Substitutions in a nanobody against the ribonuclease P protein

Our starting design was a nanobody of 119 residues, modeled with all three CDR loops against the protein component of ribonuclease P from Campylobacterota. Every structure and every effect on binding that follows was a computational prediction, and none was measured.

The target sequence: MSGIKGDQIDEVYRKGRKFRSPYFTLFYLPHREGLHVSPVVSKKIAKKAVVRNLIKRRLRHLGRLYFSDGKIVVVAKRDLSGVEFQKLEEEFKKIVTKID

The starting nanobody: QVQLVESGGGLVQAGGSLRLSCAASGSSISGSYMGWYRQAPGKQRELVATIFAINVTDYADSVKGRFTISRDNAKNTVYLQMNSLKPEDTAVYYCRHRLVRNYGVYSYWGQGTQVTVSS

The predicted pose of the binder on its target:
């Protein structure tokens, strides 16, 4: 079974620390044994599946660049396909710096 | 028990160089968020340099181009190479190691090493 189960995502929403940015909301739950990144992009944010998958790939990549471990849910606030990667990257850096 | 020991500070003339070391024990620094901070008398502690999970680094504007953060996983040590030092760089420098556990996120700090830059 690939990916994170729905109850694990719900745990991160409820117990995780919440970080807001102009582009997404990131929930972080400390977890010692690995990095699990779950991007969430609803049909309301992007109607075409190919667009949602592109956004998810970018968000997963950013999670892996900046976090070494933990359970992370990244909820897109809008269609990020037209947003420059560097702008999203700056927001991830800010969040990682604030953790603790 | 996680411990961080900074070394390499001292007195140096403006324009000179120093290399700070932060030796960690009790926890691996591999893949960890590590940072160097500094605190001048009467000022708040400020972030100087950061190294993130996969060799991504970031610097305060005041030190960009002059300071370089790096790590040696085999020695479990983080470094701060400080070049072209200015009197404004005078401060106590602290190393920070952020450790993620199932119970939370913990930061560990060294006791600091003094850097004094004279004219």
């Amino acid at each position: 079974m690939s990916g994170i189960k729905g109850d694990q995502i719900d745990e991160v929403y409820r117990k995780g620390r919440k970080f807001r940015s102009p582009y997404f909301t990131l929930f972080y739950l400390p977890h010692r044994e690995g990095l699990h990144v779950s991007p969430v992009v609803s049909k309301k944010i992007a109607k075409k599946a190919v667009v949602r998958n592109l956004i998810k790939r970018r968000l997963r990549h950013l999670g892996r660049l900046y976090f070494s471990d933990g359970k992370i849910v990244v909820v897109a606030k809008r269609d990020l396909s037209g947003v420059e990667f560097q702008k999203l990257e700056e927001e991830f850096k800010k969040i990682v710096t604030k953790i603790d | 028990q996680v411990q961080l020991v900074e070394s390499g500070g001292g007195l140096v003339q403006a324009g000179g160089s120093l290399r700070l070391s932060c030796a960690a024990s009790g926890s691996s620094i591999s893949g960890s968020y590590m940072g160097w901070y500094r605190q001048a008398p009467g000022k708040q502690r400020e972030l100087v340099a950061t190294i993130f999970a996969i060799n991504v680094t970031d610097y305060a504007d005041s030190v960009k181009g002059r300071f370089t953060i790096s790590r040696d996983n085999a020695k479990n040590t983080v470094y701060l190479q400080m070049n072209s030092l200015k009197p404004e760089d005078t401060a106590v420098y602290y190393c920070r190691h952020r450790l993620v556990r199932n119970y939370g996120v913990y930061s560990y700090w060294g006791q600091g090493t003094q850097v004094t830059v004279s004219s």

Numbering runs sequentially along each chain, without an antibody scheme. The nanobody's CDR2 lay along target residues Leu65 to Ser68, while Tyr33 of CDR1 rested on the target helix bearing Val96 and Thr97. CDR3 reached from the target's Pro30 to Arg32 loop across to its terminal Asp100. Each variant was built on, and compared with, the best design so far, the incumbent.

The first variant changed isoleucine 54 to arginine and valine 56 to proline, both in CDR2. With the pair adopted, the target was predicted to be held far more tightly, and this became the incumbent. Arg54 kept the contact with target Leu65 and added a hydrogen bond between their backbones, while Pro56 touched target Leu65 as well as Tyr66. Proline restricts the backbone and may have settled the loop, although neither substitution was tested alone.

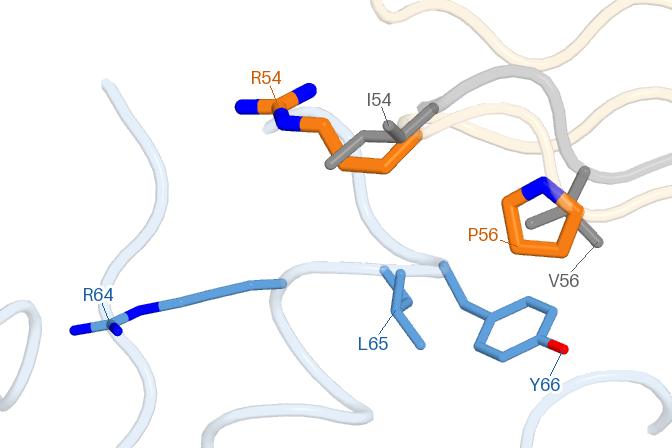
Isoleucine 54 to arginine and valine 56 to proline beside target Arg64, Leu65 and Tyr66, with old side chains gray, new ones orange and target residues blue. Here and below, any dashes link polar atoms that lie close in one sampled model; some don't hold up in repeat predictions, and the text doesn't count them.

Next came valine 100 to phenylalanine in CDR3, and predicted binding fell far short of the incumbent's. Valine had sat against target Pro30 and Asp69. The ring also reached target His31 and Arg32, but the nanobody's Asn102 lost its hydrogen bond to the Arg32 backbone. The extra bulk may have displaced that part of the loop.

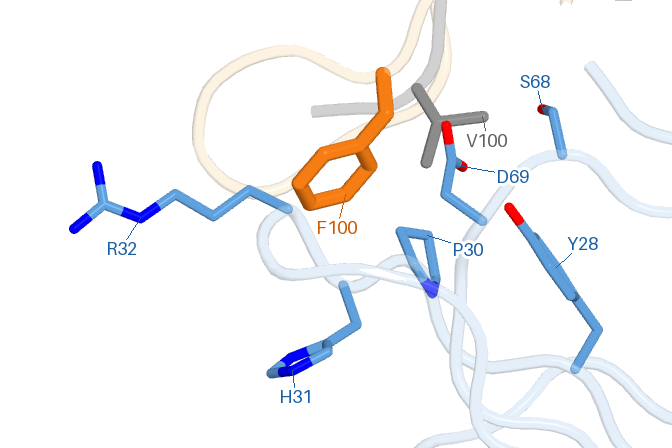
Valine 100 to phenylalanine among target Pro30, His31, Arg32 and Asp69.

Arginine 54 to lysine in CDR2 yielded a far looser binder in the model. Arginine had lain against target Leu65, whereas the lysine variant could not be placed reliably. Both are cations, so charge alone was apparently not enough here.

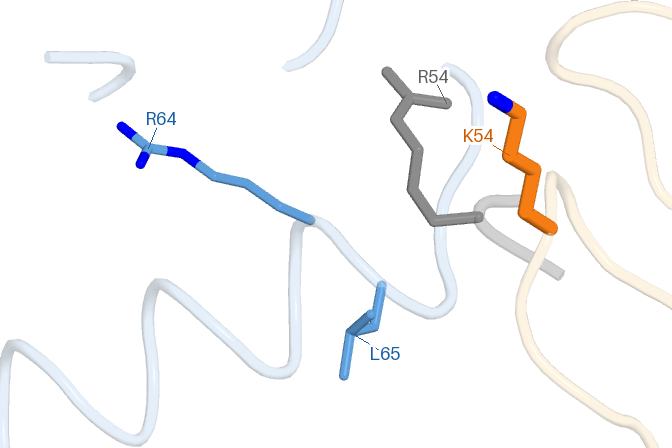
Arginine 54 to lysine, laid onto the earlier design's pose, near target Arg64 and Leu65.

Applied to the incumbent, serine 107 to lysine in CDR3 strongly disfavored predicted binding. Serine had hydrogen bonded to target Asp100. Lysine might seem a natural partner for that acid, but no dependable arrangement of the complex emerged. Perhaps the spacing suited only a short side chain.

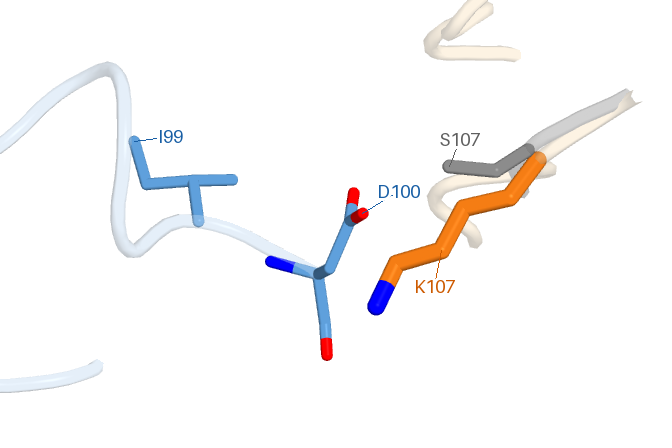
Serine 107 to lysine, laid onto the earlier design's pose, near target Ile99 and Asp100.

With tyrosine 103 to asparagine in CDR3, computed binding was stronger than the incumbent's, and the substitution was carried forward. Tyrosine had shared a backbone hydrogen bond with target Pro30, while asparagine made no lasting contact with the target. The contacts did not explain the gain.

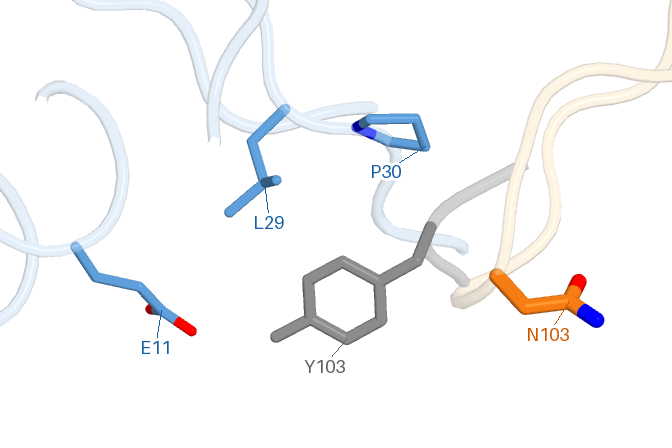
Tyrosine 103 to asparagine with target Glu11, Leu29 and Pro30.

When valine 100 to glutamine was modeled, the complex was greatly destabilized. Like phenylalanine, glutamine extended to target His31 and Arg32, and again the nanobody's Asn102 lost its hydrogen bond. An aromatic and a polar side chain had behaved alike, suggesting that length was the trouble.

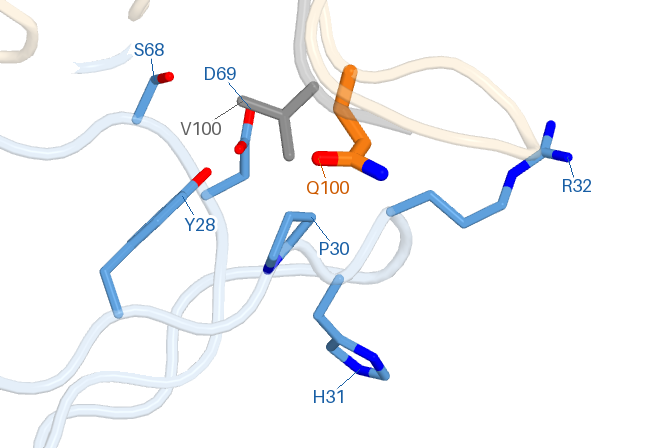
Valine 100 to glutamine among target Pro30, His31, Arg32 and Asp69.

Another variant combined tyrosine 33 to glycine in CDR1 with glycine 104 to glutamate in CDR3. Were these adopted, the target was expected to be held far more weakly. Position 33 gave up target Val96 and Thr97 for a backbone hydrogen bond to target Ser68, while position 104 only grazed target Pro30 before and after. The nanobody's Arg98 also stopped packing against Val96, and its Asn102 lost the bond to target Arg32. Uncovering that hydrophobic valine was a plausible cost, though the glutamate may have contributed.

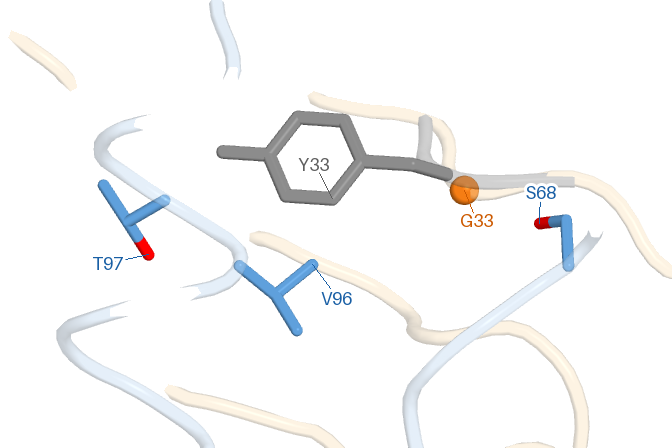
Tyrosine 33 to glycine with target Ser68, Val96 and Thr97.

The variant with proline 56 to phenylalanine in CDR2 and valine 100 to leucine in CDR3 badly underperformed the incumbent in predicted binding. Proline had covered target Leu65 and Tyr66, and valine target Pro30 and Asp69. With both enlarged, the model found no trustworthy placement, so the damage could not be apportioned.

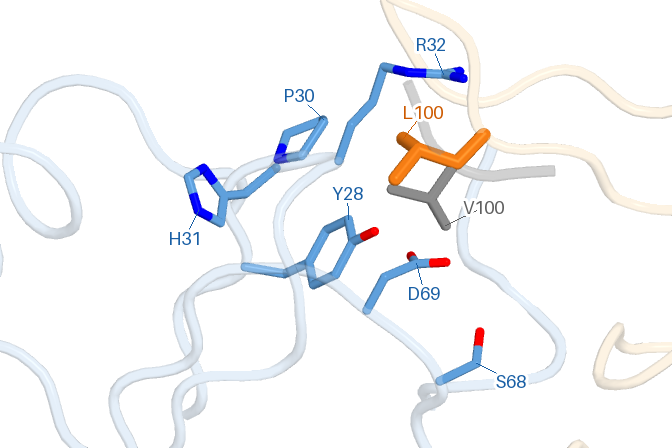
Valine 100 to leucine with target Pro30, His31, Arg32 and Asp69.

Phenylalanine 52 to leucine in CDR2 gave a binder computed to be far looser. The ring had bridged two target helices, touching Tyr66 on one and Lys93 and Val96 on the other. The leucine variant's position on the target was uncertain. Leucine is hydrophobic too, but presumably lacked the broad face to span that gap.

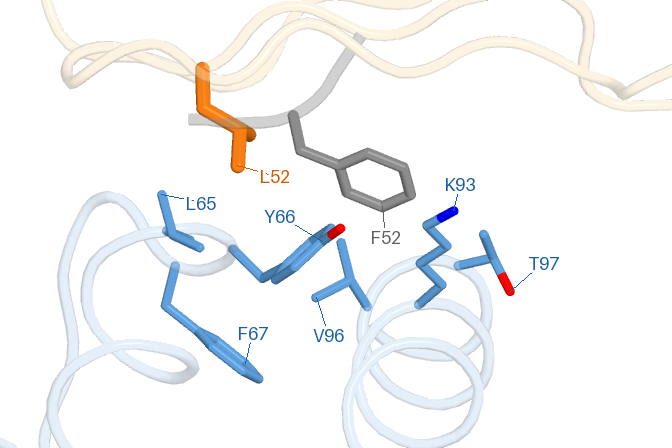
Phenylalanine 52 to leucine among target Tyr66, Lys93, Val96 and Thr97.

Applied together in CDR3, arginine 98 to leucine and valine 105 to tyrosine heavily disfavored modeled binding. Arginine had lain against target Val96 and Ile99 and hydrogen bonded to both backbones, whereas leucine merely touched Ile99. Tyrosine kept valine's contacts and added target Tyr28 and a hydrogen bond to target Arg17. Meanwhile the nanobody's Tyr33 left target Thr97. Thinner coverage of the helix end may have outweighed the gains, but either substitution could have been responsible.

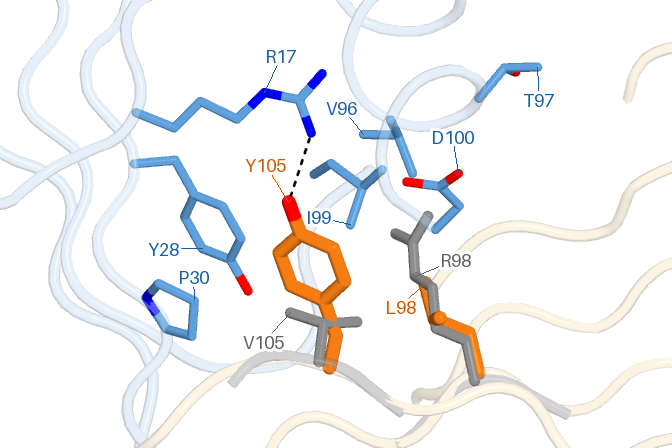
Arginine 98 to leucine and valine 105 to tyrosine with target Arg17, Tyr28, Val96 and Ile99.

With arginine 96 to lysine at the base of CDR3, predicted binding was stronger, giving a new incumbent. Lysine preserved the salt bridge to target Asp100. The nanobody's Arg98 now formed one to that acid as well, giving up target Ile99 and its packing against Val96. The smaller cation may have let both charges gather around the target's acidic end.

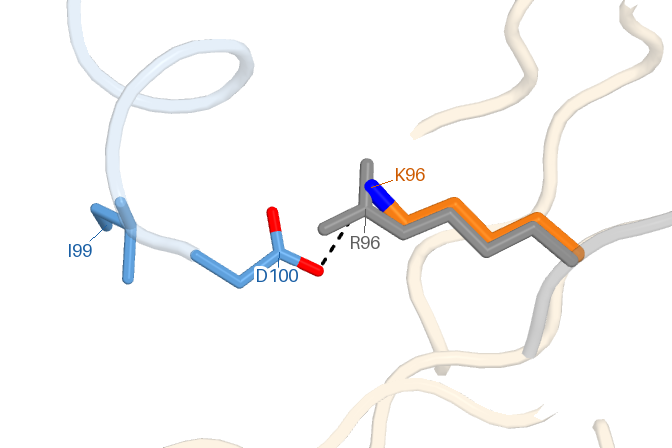
Arginine 96 to lysine beside target Ile99 and Asp100.

When alanine 53 to isoleucine in CDR2 and arginine 101 to isoleucine in CDR3 were modeled, the complex was destabilized. Ile53 added target Leu65 to alanine's contacts, while Ile101 lost arginine's faint touch on target Pro30 to Arg32. Neighbors shifted too: among other gains and losses, the nanobody's Asp58 lost a salt bridge to target Lys93, and its Val100 left target Pro30. Either substitution might have disturbed the seating of the loops.

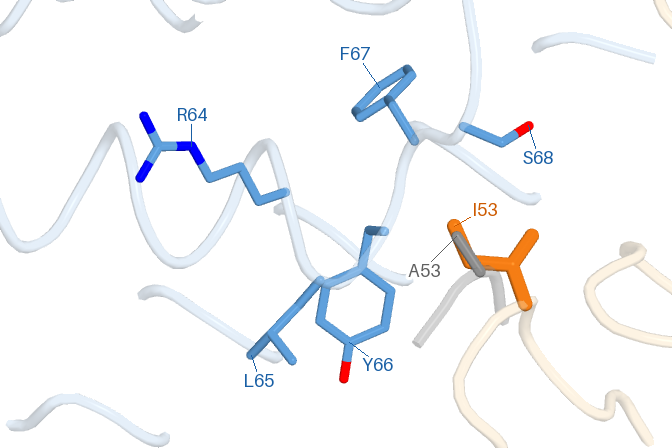
Alanine 53 to isoleucine along target Arg64 to Ser68.

Then came tyrosine 33 to valine in CDR1 with arginine 98 to tryptophan in CDR3. The prediction was that the target would be held more tightly, and both were kept. Val33 still touched target Val96 but no longer Thr97, which Trp98 and the nanobody's Phe52 now covered. Tryptophan stayed against target Asp100, without arginine's salt bridge or its hydrogen bond to the target backbone. One side chain shrinking as another grew may have repacked the helix end, so the credit belonged to the pair.

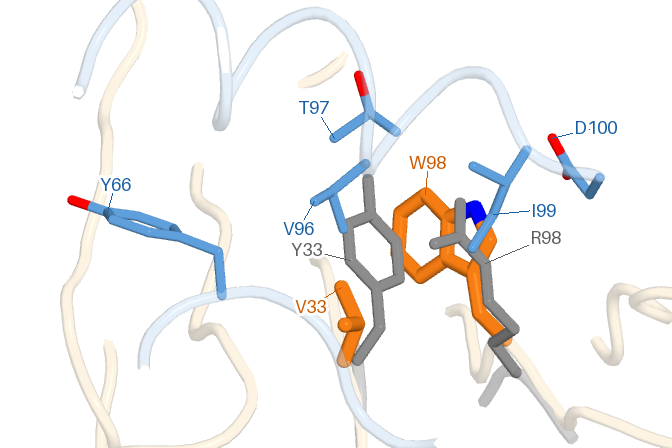
Tyrosine 33 to valine and arginine 98 to tryptophan with target Val96, Thr97 and Asp100.

The variant carrying alanine 53 to serine in CDR2 and glycine 104 to leucine in CDR3 trailed the incumbent by a wide margin in computed binding. Serine hydrogen bonded to the backbone of target Phe67, replacing alanine's backbone bond to target Tyr66. Leucine, like glycine, only brushed target Pro30. The nanobody's Trp98 traded target Asp100 for a bond to the Ile99 backbone, and its Asn102 again let go of target Arg32. CDR3 may have needed glycine's flexibility, though that was never isolated.

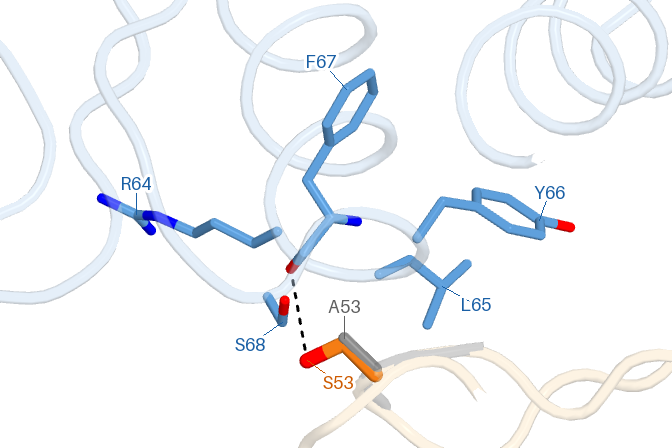
Alanine 53 to serine beside target Tyr66, Phe67 and Ser68.

Asparagine 102 to phenylalanine in CDR3 yielded a looser predicted binder. The ring leaned on target Arg32 but could not replace the amide's hydrogen bond to its backbone, and the nanobody's Val105 lost touch with target Pro30. This supported the idea that the bond helped anchor the loop.

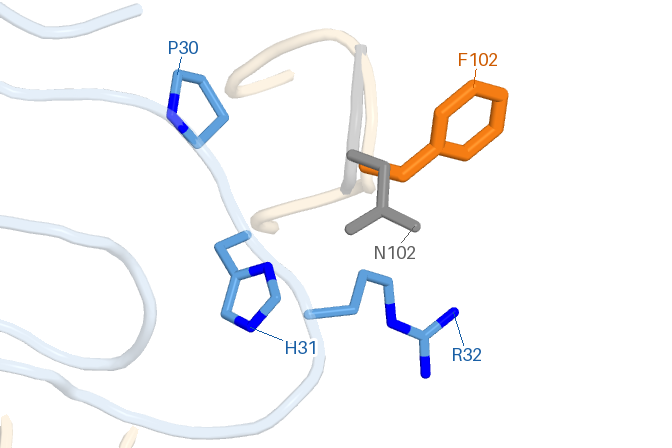
Asparagine 102 to phenylalanine beside target Pro30, His31 and Arg32.

Applied to the incumbent, aspartate 58 to phenylalanine in CDR2 was roughly neutral for predicted binding and was not kept. Aspartate had formed a salt bridge with target Lys93 while lying near the like charge of target Glu90. Phenylalanine simply rested against Lys93, so losing an attraction and a repulsion together may have evened out.

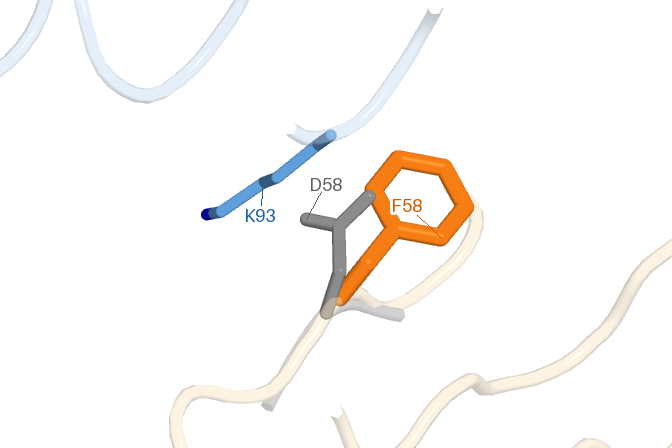
Aspartate 58 to phenylalanine beside target Lys93.

The best design overall therefore carried Val33, Arg54, Pro56, Lys96, Trp98 and Asn103. It was predicted to bind far better than the start, through a confidently modeled interface.

Its sequence: QVQLVESGGGLVQAGGSLRLSCAASGSSISGSVMGWYRQAPGKQRELVATIFARNPTDYADSVKGRFTISRDNAKNTVYLQMNSLKPEDTAVYYCKHWLVRNNGVYSYWGQGTQVTVSS

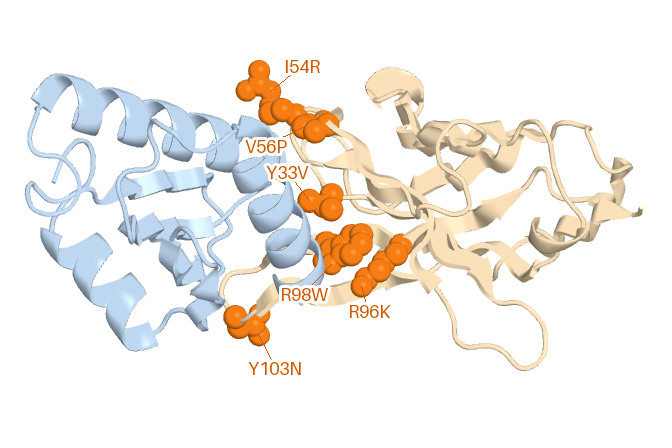
The whole final complex, with the target pale blue, the nanobody pale orange and side chains that differ from the start as orange spheres.

So what did this target want? Along its Leu65 to Ser68 stretch and the neighboring helix, the predictions favored a nanobody with an aromatic ring at 52, arginine at 54 and proline at 56, with alanine retained at 53. Over target Val96 and Thr97, they favored hydrophobic cover from the nanobody's Val33 and Trp98 as a pair. Target Asp100 was best met by lysine at binder position 96 and a short hydrogen bonding serine at 107. The target's Pro30 to Arg32 loop suited a compact valine at binder position 100 and an asparagine at 102 able to reach its backbone.

The predictions disfavored longer side chains at binder position 100, lysine at 54 or 107 and leucine at 52. Less certainly, since they changed only in pairs, the binder's Ala53 and Gly104 were best left alone. Added contacts were no guarantee of gain, and every variant that lost the bond from the nanobody's Asn102 to target Arg32 was predicted to bind more weakly.